# A nanobody on a tetratricopeptide repeat protein

Let's begin with the surface our binder covers. It is a mostly helical face of a tetratricopeptide repeat protein from Alteromonadales, where aromatic side chains and methionines lie among polar and charged residues. The binder is a nanobody of 113 residues. Every structure and every effect on binding here is computed rather than measured.

Target sequence: MKTGILSTALLLLSTQAAADCNEILQERLSQDLTLSYKEFDQTSDAGFRLLVNSACYAEAATLIKKYIDHNHSKENSLFWHLAQMYGFSGDYKQAVYYAKQVLNESEDLAESPMYWNDFVLGNIAFWNRDKSKLKQHIENVEKGLSFKPNEMNARYLQRLLANFEKSYAKALL

Starting nanobody: QVQLQESGGGLVQPGGSLRLSCAASGTDSNFKYAGWYRQAPGKERELVASIIGFDFTDYAESVEGRFTISRDNVKNTLYLQMNSLKPEDTAMYYCRDWLLDSWGQGTQVTVSS

This is the structural model for those sequences.
Amino acid sequence: MKTGILSTALLLLSTQAAADCNEILQERLSQDLTLSYKEFDQTSDAGFRLLVNSACYAEAATLIKKYIDHNHSKENSLFWHLAQMYGFSGDYKQAVYYAKQVLNESEDLAESPMYWNDFVLGNIAFWNRDKSKLKQHIENVEKGLSFKPNEMNARYLQRLLANFEKSYAKALL
Amino acid sequence: QVQLQESGGGLVQPGGSLRLSCAASGTDSNFKYAGWYRQAPGKERELVASIIGFDFTDYAESVEGRFTISRDNVKNTLYLQMNSLKPEDTAMYYCRDWLLDSWGQGTQVTVSS
């Protein structure tokens, strides 16, 4: 009696381990609020990126916000990533709200050649559906193309412009 | 002063895998704008992978789908996972943090014919 062979093969191929975003979020919430900043925010395949890897962007935003609140964090990178997760989830009002908080009022291009504010304002322009302002901020970042980070940020914004009619998430694919 | 040290290269057969590491010494590197270059003998350096932000990545067409860039800032390390290696991937591999102004010594990857 060689039995039961057929049933086991069907169960193994379901891949219904496909993301249940809420299940992953609950697991992350039980583990991640006490992670170091570098592990939570700066390490591939750890922290909030475990939700991003499954395209669970709204849940990633929830996790980052709870991490910020639990740790009383003021790290600009956390606020920026929170804005991006809202953007990827389609919540553009929240994306704009948090992105404004990472603008550097004391930006000094003589000390650092990074056009950070224009990069952030370009993203805000996309979320506000303002194509003209997005073009303007791209032009500003492109003043600094000899500095590789500006070139990389300009390419990011250029993808947004080229795909302006798409959602934020689809524009950056 | 920050220094980058590549490791993990070696000799591998076609179809094999290697994982390169790039360790940063010093307190200023965070791999926020980072990438991997390669240079074959007699050729110019070519950017093969880059990463910014939370994992916005770009790959050269010749390596897309085979190579994966990642980072671990707890260990202050950038990685390049190289799968399905081909003889054309034979080169000296260099990491880069673009907030830095120097190159490391590199690590040799050789894919035997």

Numbering runs sequentially along each chain, with no antibody scheme. At each step we compare a variant with the reference, the best design so far.

## CDR2 and the target's helices

Step 1 changes F to N at position 54 and F to H at position 56, both in CDR2. The predicted verdict: strongly destabilizing for binding. In the starting design, binder F54 rests on a largely hydrophobic patch formed by target F48, V52, H81, Q84, M85 and F88, while binder F56 lies against target Y156 and R159. The variant cannot be placed reliably. Polar replacements probably suit these surfaces poorly, though we cannot separate the two mutations.

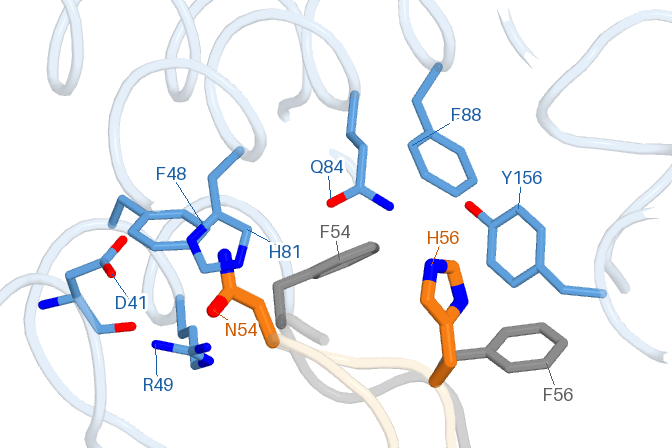
F to N at position 54 and F to H at position 56 are overlaid on the reference pose near target F48, F88 and Y156, with old side chains gray, new ones orange and target residues blue. Each close-up shows one of several predicted models, with close polar atoms joined by dashes; the text goes by what most predictions agree on, which may be fewer bonds.

Step 2 changes Y to Q at position 33, in CDR1, and F to S at position 54. Our model estimates that binding falls sharply. Binder Y33 ordinarily touches target M114, P149 and M152 and hydrogen-bonds to N153. Again, no trustworthy pose emerges. Losing both rings plausibly costs much buried surface, and we keep the starting design.

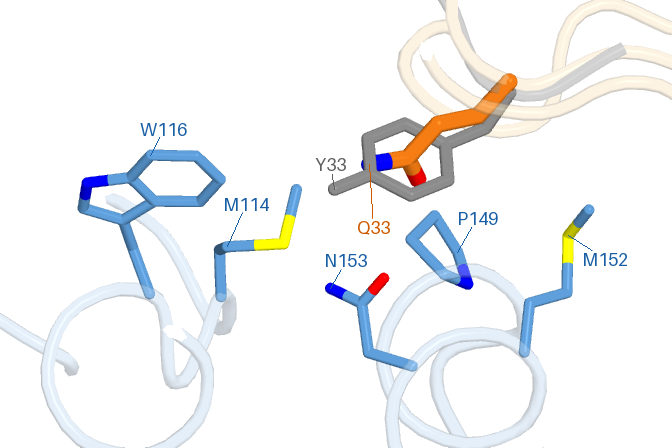
Y to Q at position 33 is overlaid on the reference pose beside target M114, P149, M152 and N153.

Step 3, G to D at position 53 in CDR2, is expected to leave the nanobody better able to bind. The glycine only grazes target R49 and H81, whereas the aspartate sits against H81 and hydrogen-bonds to it. That polar contact may explain the gain, but its neighbours also rearrange: binder F54 leaves target H81, and binder D55 loses its salt bridge to target R49. This variant becomes the reference.

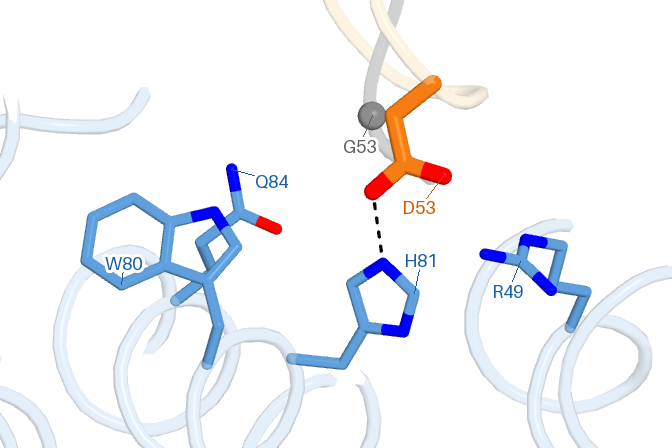
G to D at position 53 is shown with target R49, W80, H81 and Q84.

In step 4, changing D to V at position 53 and F to G at position 54 decreases predicted affinity. Valine gives up the hydrogen bond to target H81 and touches W116 instead. Binder F54, which in this reference lies along target Q42, T43, S44 and R49, gives way to a glycine whose backbone bonds to target Q84. These new contacts apparently cannot repay the losses, so neither mutation stays.

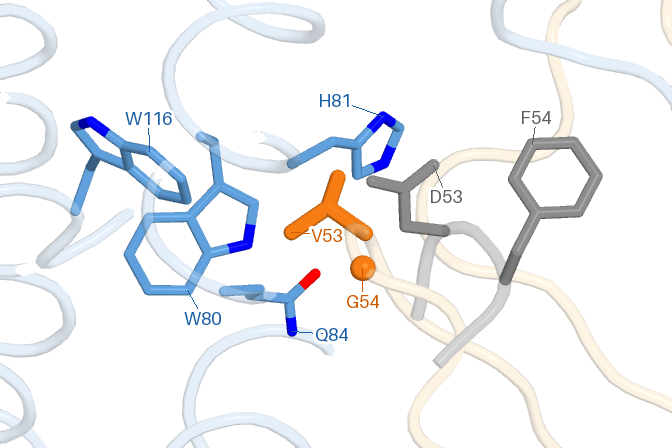
D to V at position 53 and F to G at position 54 appear near target H81, Q84 and W116, with the old binder overlaid on the new pose.

## The flank around target M152

Step 5 changes A to K at position 34, in CDR1, and S to G at position 50, in CDR2. The computed verdict: destabilizing for binding. Both original residues only brush target M152; the glycine still does, while the lysine finds no lasting partner. The binder shifts, and its Y33 loses target M152 and N153. Similar losses need not be costly, so the contacts leave the cause open; perhaps the long, charged lysine fits poorly within the nanobody. The reference stands.

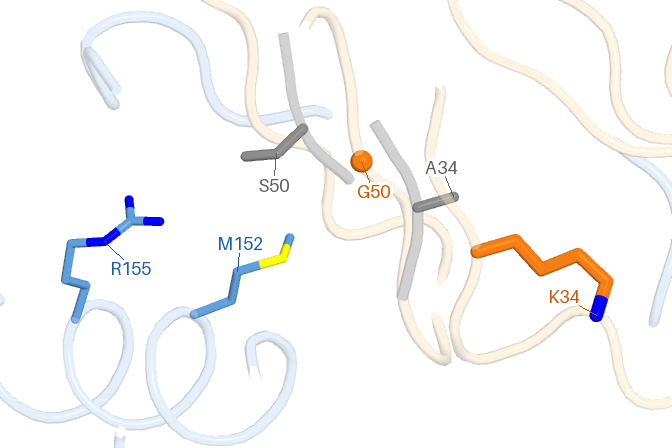
A to K at position 34 and S to G at position 50 are shown with target M152 and R155.

Step 6 is F to L at position 56, and our model estimates essentially unchanged binding. The ring spans target R155, Y156, R159 and L172, while leucine covers M152 and Y156. Binder Y33 loses the same contacts as before, but binder L47, S50 and I52 gain packing in the shifted pose. A smaller hydrophobic residue seems sufficient here, though without a gain we keep phenylalanine.

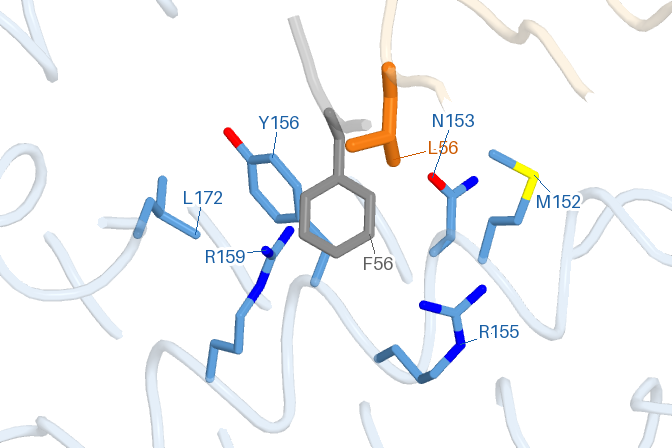
F to L at position 56 is shown among target M152, R155, Y156, R159 and L172.

Step 7 repeats F to L at position 56 and adds L to Q at position 99, in CDR3. This variant is expected to bind about as well as the reference. Binder L56 behaves as before. Binder L99 only skims target M114, F147 and P149, so little seems lost when glutamine makes no stable contact. Neither mutation is kept.

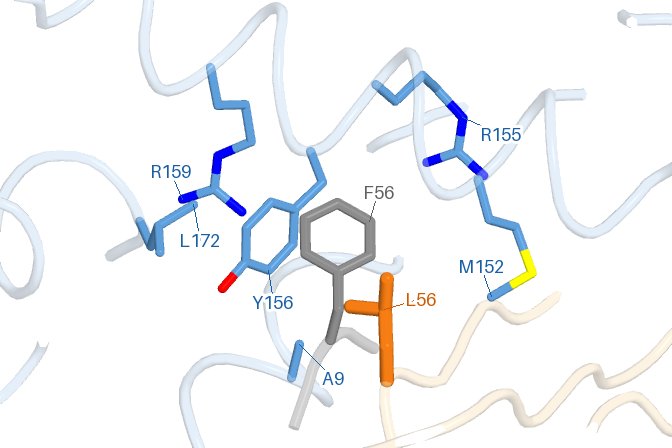
F to L at position 56 is shown in the double variant, near target M152, Y156 and R159.

## CDR2 and the surrounding rim

In step 8, changing I to M at position 52 and F to L at position 54, both in CDR2, increases predicted affinity. Methionine touches target M152 and Y156, just as isoleucine does. The pose shifts, and position 54 moves from the stretch around target S44 back to the patch of F48, H81, Q84, M85 and F88. Binder D55 also gains a hydrogen bond to target S44. Covering that patch again is a plausible explanation, but the credit belongs to the pair. Both mutations join binder D53 in the new reference.

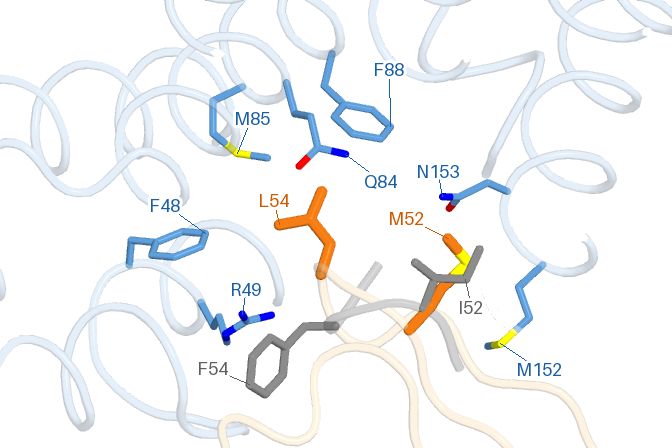
I to M at position 52 and F to L at position 54 are shown with target F48, M85, F88 and M152.

Step 9 changes N to D at position 30 and K to N at position 32, both in CDR1. The predicted verdict: neutral for binding. Binder D30 settles more closely against target Q42, and position 32 trades a hydrogen bond with target S77 for one with Q42. Meanwhile binder D55 loses its salt bridge to target R49. These polar exchanges seem to balance, and the reference stays.

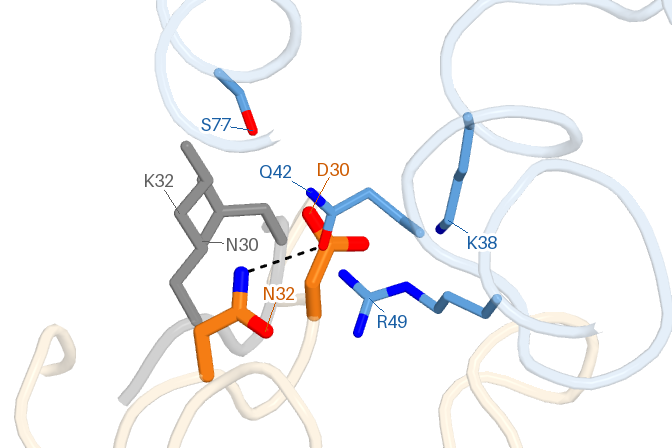
N to D at position 30 and K to N at position 32 are shown with target K38, Q42, R49 and S77.

Step 10 changes D to Q at position 58, in CDR2, and W to E at position 98, in CDR3. Our model estimates little effect on binding. Glutamine forfeits the salt bridge to target R155. Glutamate retains the tryptophan's contacts with target K148 and P149, but loses M152. Neither the bridge nor the large ring appears essential, although we keep both.

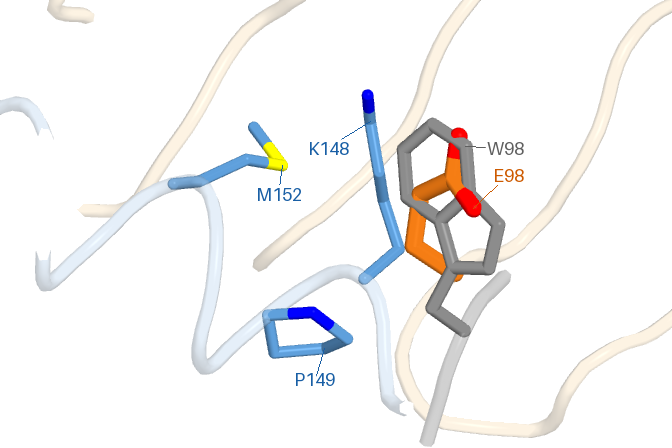
W to E at position 98 is shown beside target K148, P149 and M152.

Step 11, D to G at position 53, is expected to leave the nanobody about as able to bind. The aspartate's salt bridge to target R49 and hydrogen bond to H81 disappear, and the glycine backbone bonds to R49 instead. Notice that this reverses step 3. The aspartate's value evidently depends on its neighbours, and with binder M52 and L54 present it seems dispensable. It remains in the reference.

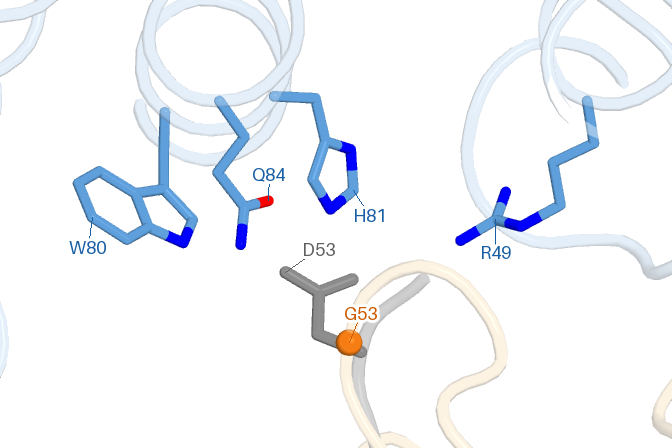
D to G at position 53 is shown with target R49, W80, H81 and Q84.

In step 12, changing D to S at position 28, in CDR1, hardly alters predicted affinity. A salt bridge with target K38 dwindles to a glancing contact. Charge pairs exposed to water often contribute little, which may be the case here. We keep the aspartate.

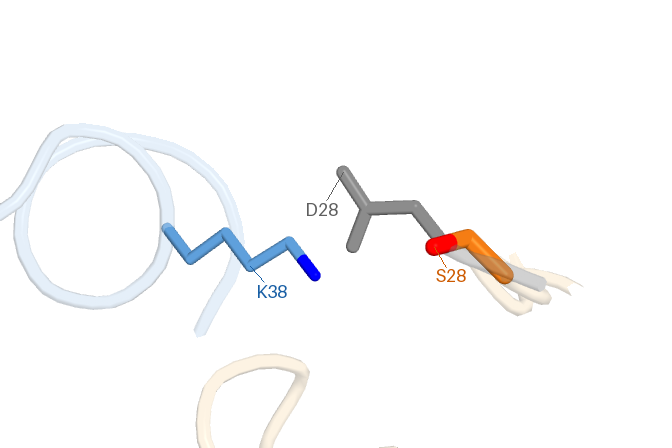
D to S at position 28 is shown beside target K38.

## The patch around target F88

Step 13 changes I to T at position 51 and L to F at position 54, both in CDR2. The computed verdict: neutral for binding. Position 51 scarcely reaches the target with either residue. Phenylalanine covers the same patch as leucine and adds target V52, while binder D53 and D55 lose polar bonds to target R49 and S44, respectively. The patch seems to accept either hydrophobic side chain, which cautions us against crediting step 8 to leucine alone. The reference holds.

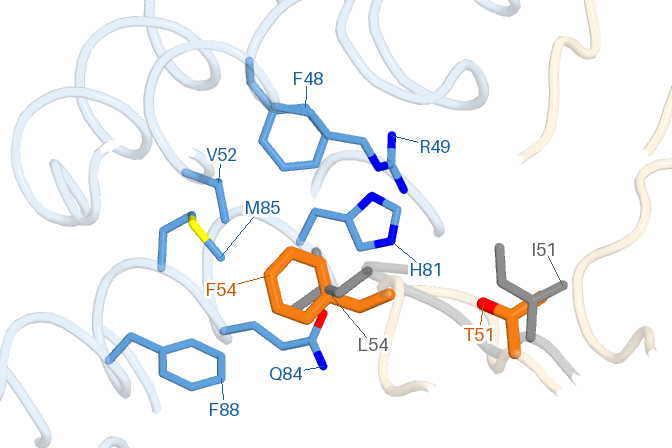
I to T at position 51 and L to F at position 54 are shown with target F48, V52, M85 and F88.

Step 14 changes L to G at position 54 and D to W at position 55. Our model estimates that binding stays about the same. Glycine vacates the patch and only grazes target S44 and R49. In the shifted pose, position 55 exchanges its polar contacts with those same residues for packing against target F88, Y156 and L172. The tryptophan may restore hydrophobic contact that the glycine gives up. Neither mutation is carried forward.

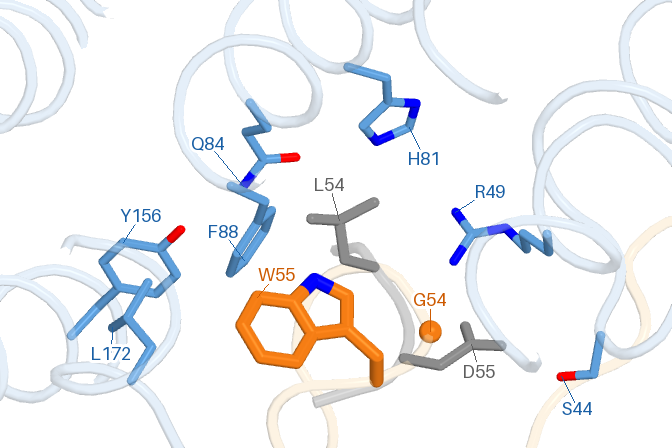
L to G at position 54 and D to W at position 55 are shown with target S44, R49, F88, Y156 and L172.

Step 15, K to S at position 32 in CDR1, is expected to leave binding much as it is. The lysine's hydrogen bond to target S77 goes, and serine merely brushes target Q42. Together with step 9, this suggests the bond matters little. The reference is unchanged.

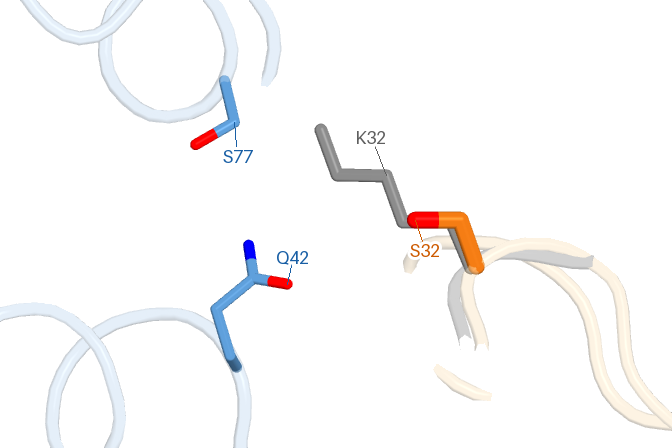
K to S at position 32 is shown with target Q42 and S77.

In step 16, changing I to F at position 51 and L to K at position 54 greatly decreases predicted affinity. The variant has no dependable pose, so we can reason only from the old contacts. Lysine would bring a charge to the patch where leucine meets target F48, M85 and F88. A ring at position 51, which hardly contacts the target, might also distort CDR2. We discard both.

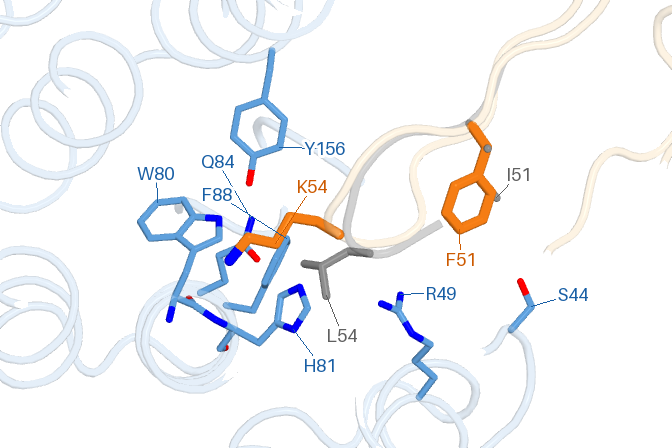
I to F at position 51 and L to K at position 54 are overlaid on the reference pose near target R49, H81, Q84 and F88.

## The whole interface

The best design is the reference from step 8, predicted to bind far better than the start. It carries I to M at position 52, G to D at position 53 and F to L at position 54.

Final nanobody: QVQLQESGGGLVQPGGSLRLSCAASGTDSNFKYAGWYRQAPGKERELVASIMDLDFTDYAESVEGRFTISRDNVKNTLYLQMNSLKPEDTAMYYCRDWLLDSWGQGTQVTVSS

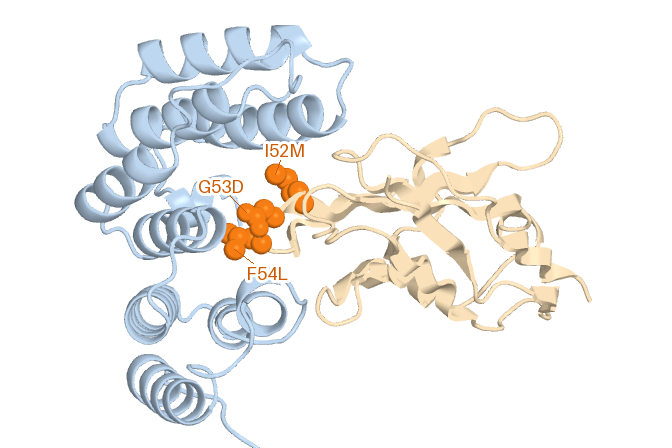
The final complex shows the target in pale blue and the binder in pale orange, with side chains that differ from the start as orange spheres.

So what does this target want? The predictions favor a CDR2 that supplies hydrophobic contact, with leucine or phenylalanine at position 54 against target F48, M85 and F88. In the best design, binder M52 lies on target M152 and Y156, and binder D53 engages target R49 and H81, although glycine serves about as well in that setting. Position 56 accepts phenylalanine or leucine. Binder Y33 and framework positions 71 to 74 also line the interface, but their individual contributions are untested. Positions 28, 30, 32, 58, 98 and 99 tolerate the substitutions tried.

The predictions disfavor lysine at position 34 combined with glycine at 50, and glycine at 54 is tolerated only in the variant with tryptophan beside it. Above all, they argue against a polar or charged side chain at position 54: every such variant fares far worse, though each also carries a second mutation.